Editing a minibinder against corrinoid adenosyltransferase

The target is corrinoid adenosyltransferase from an Erysipelotrichia bacterium.

Target sequence: MKISTKKGDYLFTDIKNKRVRKDDKIIEALGMIDETIISIIEADSYEDIPYVQEIVEALSAIAGFVSGYKEGFDLSILLTKIEKDIESCPSTFKFNYPYKQKEKIALSNARVKVRALERALVAVNKTEVFYLPFINRLSDFMYCLQVKM

Starting binder sequence: NKLDPAGMTEEELYRALQNYSMAAEALERLLKEAKEEGDEEFIEEIEEALKQVKKYIKILKAYLKAKKQ

Folding the sequences together gives this model.
Amino acid sequence: MKISTKKGDYLFTDIKNKRVRKDDKIIEALGMIDETIISIIEADSYEDIPYVQEIVEALSAIAGFVSGYKEGFDLSILLTKIEKDIESCPSTFKFNYPYKQKEKIALSNARVKVRALERALVAVNKTEVFYLPFINRLSDFMYCLQVKM
Amino acid sequence: NKLDPAGMTEEELYRALQNYSMAAEALERLLKEAKEEGDEEFIEEIEEALKQVKKYIKILKAYLKAKKQ
Repeated sequence: MKISTKKGDYLFTDIKNKRVRKDDKIIEALGMIDETIISIIEADSYEDIPYVQEIVEALSAIAGFVSGYKEGFDLSILLTKIEKDIESCPSTFKFNYPYKQKEKIALSNARVKVRALERALVAVNKTEVFYLPFINRLSDFMYCLQVKM
Repeated sequence: NKLDPAGMTEEELYRALQNYSMAAEALERLLKEAKEEGDEEFIEEIEEALKQVKKYIKILKAYLKAKKQ
């Protein structure tokens, strides 16, 4: 099987002048989405993350939106799913660095990437912010998973 | 802008209002953190986004009120 990279889908790699002015913020956000996806997949490899496929697909779809290939879409069902888990999370966790606890380290890294992504997305678009509730709660979801470990 | 409340059903208006309200909550949490970090440039970006989100919330509430008649 051949994994195809299409140069014709240049919105992720195209640095032509007609797109340069705002593309720096978009390119940065797209890179952050990639980093976030990989960090979540890594965390899932240590201990199953609920809804991980849906979460990765949502982040990929947000990349499509940020790049202009995809219009806004409904995240309400996935948001409701992760919100239920967040509501059941213990509220008394004190932060401790998870030395030598590789599964907690992976979740902490994923949470850090989600938070960095949230900041990058605010910089990209101030008016169409439909994904912010999901991204914001996703960081809480990662935290909750870490607490429950 | 992309928001067109006049063409939206009551259910669509309600869902949009919920989404923008949650976006405002997310932005308020970010604003608190940005202030604690002293990140003045990011504070300005968040406040700009909040202003726009709060404007949309007011508009959506007005249309929902009109449709409940």

All structures and outcomes here are computed predictions, and none has been tested by experiment.

1. Binder Leu3, in a loop, has no steady contact with the target. Is L3F expected to enhance or reduce affinity? Result: Expected to do neither. Phe3 finds no lasting partner either, which probably explains why the ring adds nothing. The starting design remains the baseline.

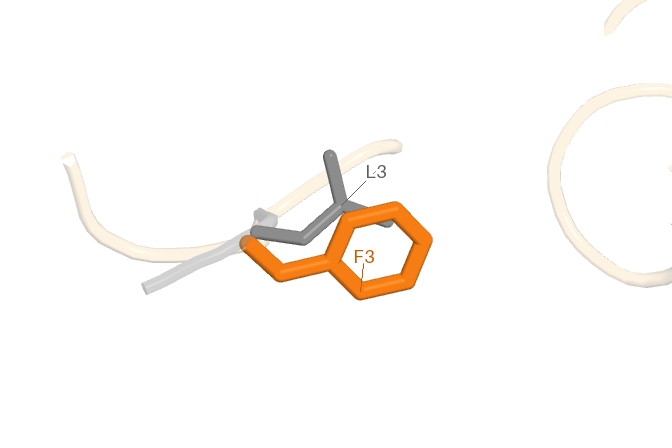
L3F, with the old side chain gray and the new one orange; target residues, blue in close-ups, are too distant to appear here. Here and below, any dashes link polar atoms that lie close in one sampled model; some don't hold up in repeat predictions, and the text doesn't count them.

2. On the binder's first helix, Leu27 rests against target Val122 and Leu132, and Leu30 against target Glu118. Does L27I/L30F compromise predicted binding relative to the baseline? Result: Yes, severely. The mutant cannot be placed reliably on the target. A branched isoleucine or a bulky ring may fit poorly here, but neither edit can be singled out.

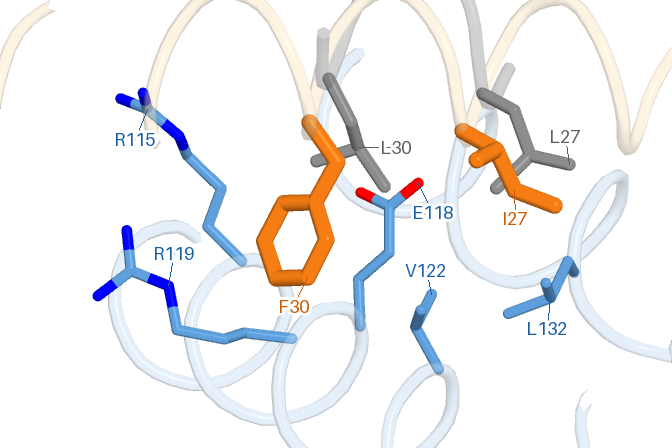
L27I/L30F beside target Glu118, Val122 and Leu132.

3. In the binder's first helix, Met22 touches target Leu79 and Pro133, and Ala23 also meets that proline. If we make M22I/A23L, do we lose affinity? Result: No, predicted affinity is about the same, and the baseline stays. The binder shifts, bringing Ile22 against target Arg137 and Leu23 against target Leu132 and Pro133. Gains may offset losses: binder Asn19 now hydrogen-bonds to target Glu83, while binder Arg29 loses its salt bridge to target Asp140.

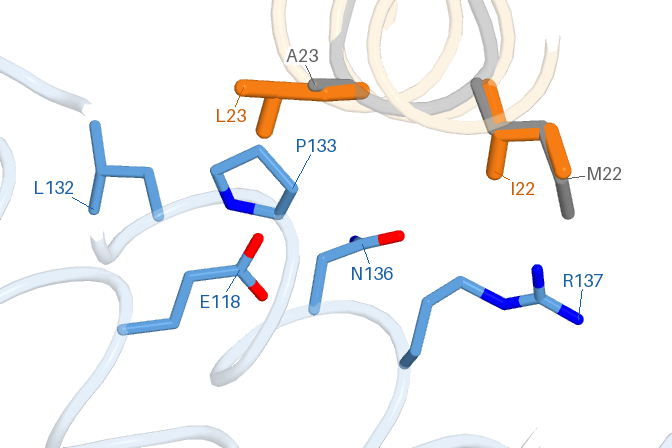
M22I/A23L near target Leu132, Pro133 and Arg137, with the old binder laid onto the new pose.

4. Along the same binder helix, Arg15 grazes target Ser76 and Leu30 lies against target Glu118. How would you describe the impact of R15K/L30K on predicted binding? Result: Positive, most likely, and this becomes the baseline. Lys15 forms a salt bridge with target Asp74, and Lys30 with target Glu118, despite the target's positive Arg115 nearby. These pairings seem to outweigh bridges lost from binder Arg29 and Glu37, though the edits' shares are unknown.

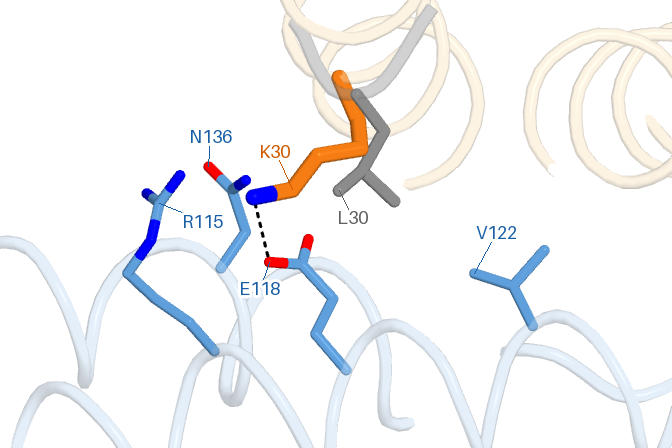
L30K among target Arg115, Glu118, Val122 and Asn136.

5. Binder Asn19, in the first helix, only brushes target Pro133. Is N19M expected to be affinity-enhancing or affinity-reducing? Result: Expected to be enhancing, and the edit is kept. Met19 settles against target Phe130 and Pro133, and binder Tyr20 gains contact with target Val129. A flexible, nonpolar side chain probably suits this hydrophobic patch better than a short amide.

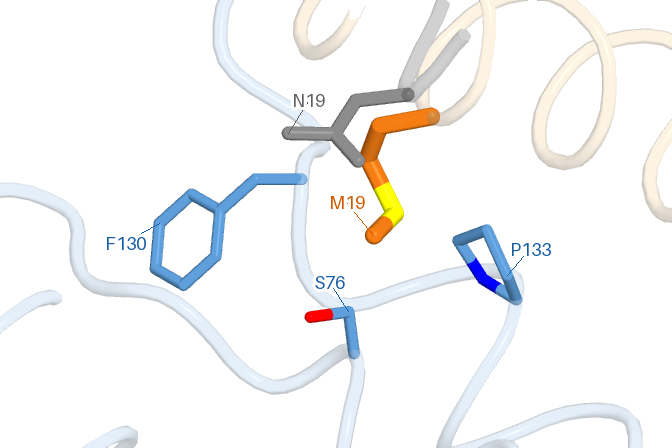
N19M beside target Ser76, Phe130 and Pro133.

6. On the binder's second helix, Phe42 contacts target Arg119 and Val122, while Glu45 touches target Ala123 and forms a salt bridge with target Lys126. Does F42Y/E45D compromise binding? Result: No, it is a predicted improvement, and both edits join the baseline. Tyr42 and Asp45 keep those contacts, and Asp45 also meets target Val122. The shorter acid may fit more snugly, but the tyrosine could contribute too.

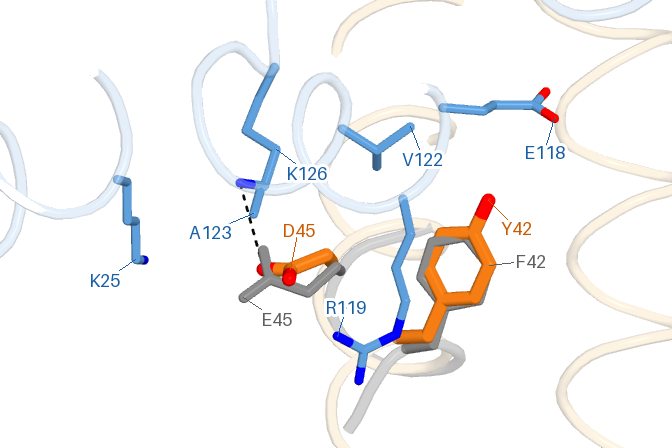
F42Y/E45D with target Arg119, Val122, Ala123 and Lys126.

7. Binder Glu33, in the first helix, forms a salt bridge with target Arg115, and binder Ile46, in the second, skims target Val122. If we make E33L/I46K, do we lose affinity? Result: Yes, predicted affinity falls sharply. No dependable bound arrangement emerges. Removing a charge pair and placing a lysine near a nonpolar surface could each be costly.

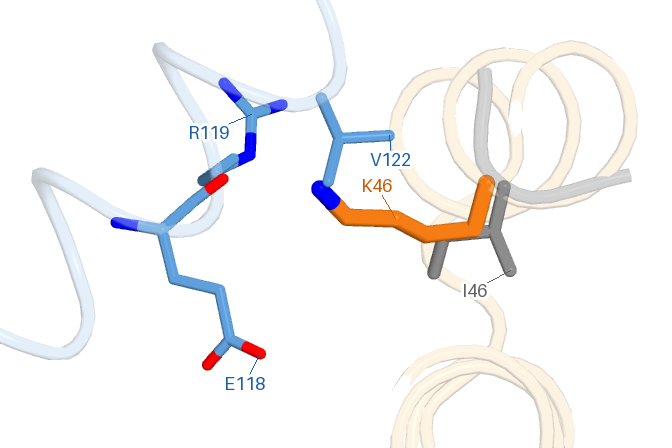
I46K near target Glu118, Arg119 and Val122, with the mutant laid onto the earlier pose.

8. E33S changes only the binder glutamate that pairs with target Arg115. How would you describe its impact on predicted binding? Result: Negative, most likely. Ser33 makes no lasting contact, and binder Lys2 leaves target Glu71. The salt bridge appears to matter, and a short, neutral serine cannot replace it.

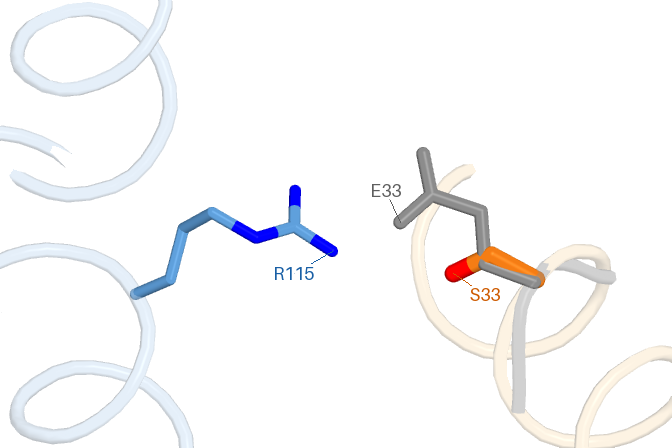
E33S beside target Arg115.

9. Binder Lys2, in a loop, leans on target Glu71. Is K2R expected to raise or lower affinity? Result: Expected to do neither, so the baseline keeps lysine. Arg2 hydrogen-bonds to the backbone of target Gly72 and forms a salt bridge with target Glu128. These contacts bring no clear gain, perhaps because water competes well for polar groups at a chain end.

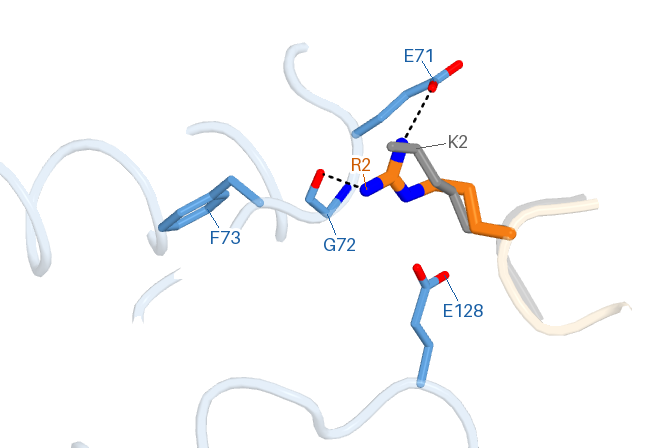
K2R with target Glu71, Gly72, Phe73 and Glu128.

10. In the binder's first helix, Tyr20 lies against target Val129 and Phe130 and hydrogen-bonds to that valine's backbone, while Ala26 touches target Asn136. Does Y20F/A26E compromise predicted binding? Result: Yes, greatly. Phe20 touches target Glu128 and Val129 but has no hydroxyl for the hydrogen bond. Glu26 meets target Pro133 and Asn136, with its charge close to the likewise negative target Glu118. The lost bond, the repulsion or both may be responsible.

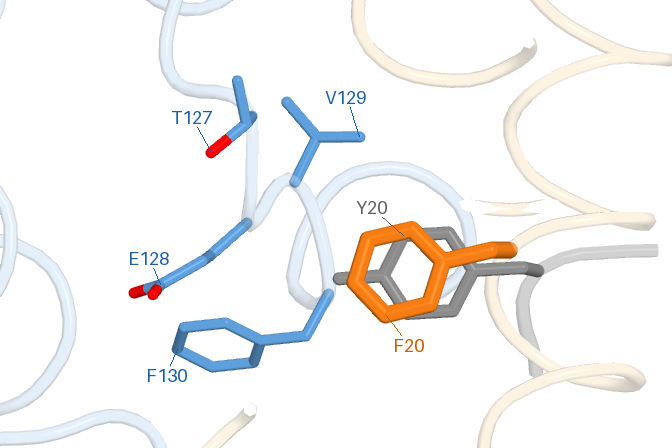
Y20F beside target Glu128, Val129 and Phe130.

11. Binder Ala26 sits against target Asn136, and binder Lys30 pairs with target Glu118. If we make A26L/K30Y, do we lose affinity? Result: Yes, modelled affinity drops steeply. Leu26 reaches target Leu132, Pro133 and Asn136, and Tyr30 touches target Val122 and hydrogen-bonds to Glu118. The salt bridge to Glu118 is gone, however, as is binder Arg29's hydrogen bond to target Asn136. The extra bulk apparently cannot make up for these polar links.

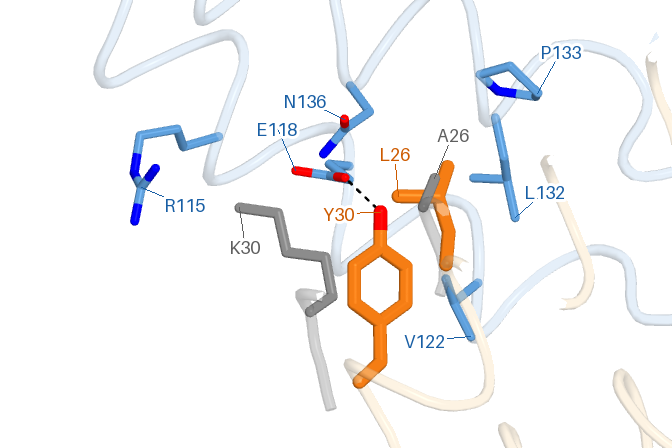
A26L/K30Y among target Glu118, Val122, Leu132, Pro133 and Asn136.

12. K30S replaces only the binder lysine, which bridges to target Glu118 but lies near the like charge of target Arg115. What is its impact on predicted binding? Result: Negative, most likely. Ser30 hydrogen-bonds to target Glu118 and Asn136, while binder Lys2 and Leu3 lose contacts. Neutral hydrogen bonds seem a poor substitute for the charge pair, even with the repulsion removed.

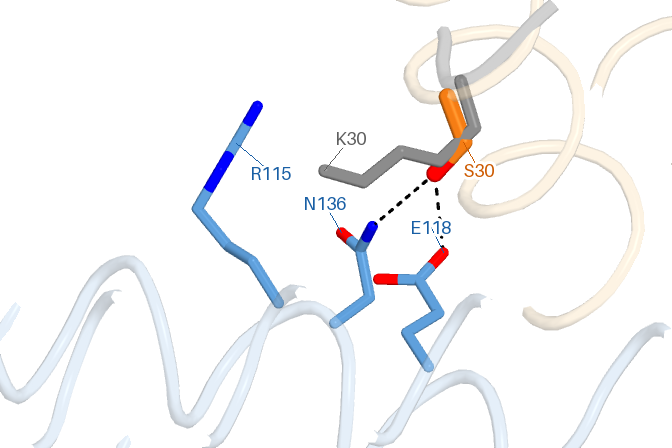
K30S with target Arg115, Glu118 and Asn136.

13. Binder Tyr20 engages target Val129 and Phe130, and binder Glu33 pairs with target Arg115. Is Y20R/E33A expected to enhance or reduce affinity? Result: Expected to reduce it greatly. Arg20 still touches target Phe130 and gains a salt bridge to target Glu128, but the backbone hydrogen bond to Val129 is lost. Ala33 has no steady partner. Losing Glu33 probably hurts, as in mutant 8, and losing the tyrosine may add to the cost.

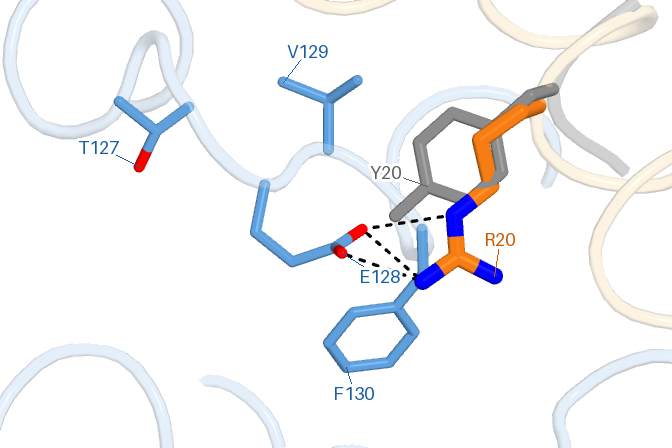
Y20R beside target Glu128, Val129 and Phe130.

14. Binder Met22 contacts target Leu79 and Pro133, and binder Arg29 hydrogen-bonds to target Asn136 near target Arg137. Does M22E/R29P compromise predicted binding? Result: Yes, by a wide margin. Glu22 keeps only the Pro133 contact, and Pro29 makes no stable one. A charge is a poor match for a nonpolar patch, and proline may distort the binder's first helix, so either edit could be responsible.

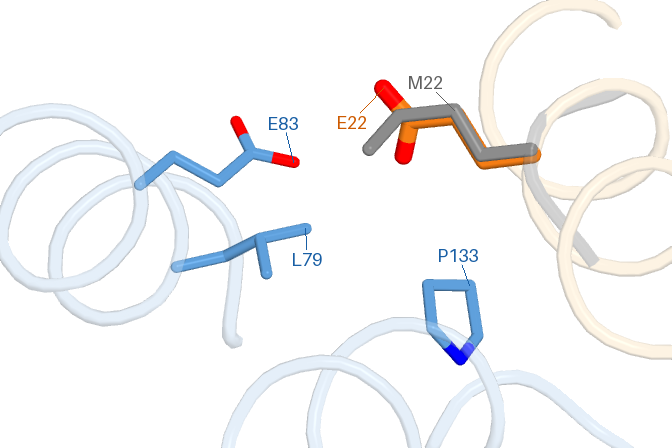
M22E near target Leu79, Glu83 and Pro133.

15. Binder Ala23 rests on target Pro133, and binder Ile46 just reaches target Val122. If we make A23V/I46M, do we lose affinity? Result: Yes, predicted affinity falls a long way. Val23 touches target Leu132 and Pro133 and Met46 presses on Val122, but the binder shifts and its Lys2, Leu3 and Met19 lose contacts. Size at position 23 alone does not explain this, since leucine is tolerated in mutant 3. Valine's weaker preference for helices or the new methionine might be the cause.

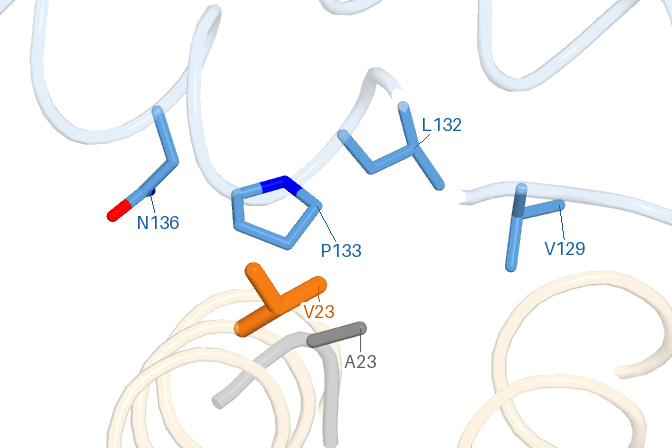
A23V among target Val129, Leu132, Pro133 and Asn136.

16. Binder Tyr14, in the first helix, has no regular partner on the target. How would you describe the impact of Y14R on predicted binding? Result: Negligible, most likely, and the baseline stands. Arg14 has no partner either, suggesting a position outside the interface. Binder Glu37 gains a salt bridge to target Arg115 without evident benefit.

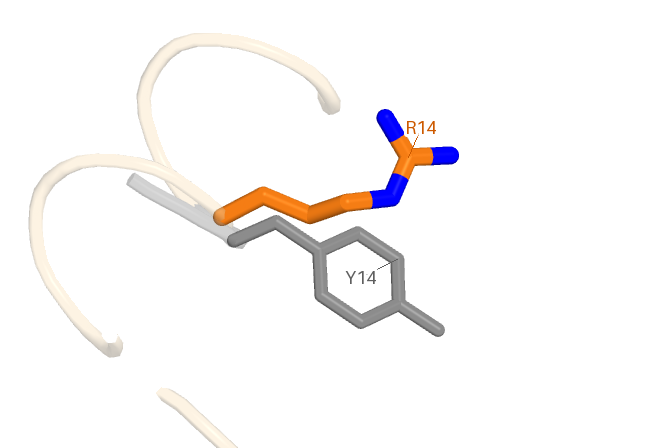
Y14R, with no target residue near enough to draw.

The best design carries R15K/N19M/L30K/F42Y/E45D. It is predicted to bind far better than the starting design, and its interface is modelled with confidence.

Final sequence: NKLDPAGMTEEELYKALQMYSMAAEALERKLKEAKEEGDEEYIEDIEEALKQVKKYIKILKAYLKAKKQ

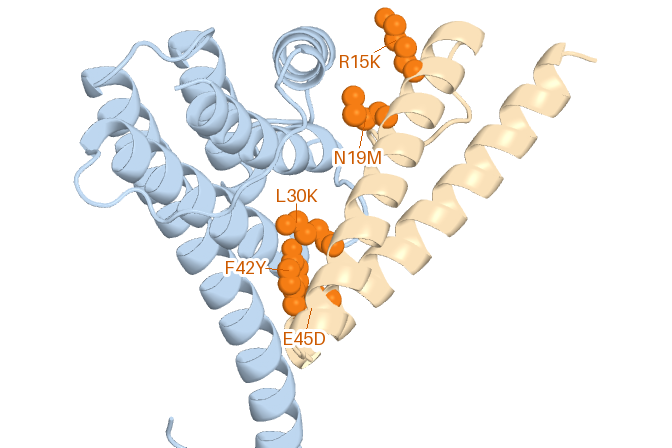
The final complex, with the target pale blue, the binder pale orange and side chains that differ from the start as orange spheres.

Against this target, the predictions favor a first helix that combines a nonpolar face with matched charges. Methionine at binder position 19 covers target Phe130 and Pro133, lysine at 30 pairs with target Glu118, and glutamate at 33 pairs with target Arg115. Single edits support each of these choices.

The other preferences rest on paired edits and are less certain. The favored design keeps binder Tyr20, whose hydroxyl can bond to the backbone of target Val129, along with nonpolar Met22 and Leu27, small Ala23 and Ala26, and hydrogen-bonding Arg29. On the second helix, it sets binder Tyr42 against target Arg119 and Val122, pairs binder Asp45 with target Lys126, and retains binder Ile46. Binder Lys15 is carried forward, but its salt bridge is absent from the final interface.

The predictions disfavor trading the charges at binder positions 30 and 33 for neutral side chains. They also suggest caution with acids at 22 or 26, proline at 29, and replacements at 20 or 46. The edits tried at binder positions 2, 3 and 14 make little difference, and added contacts alone do not ensure better predicted binding.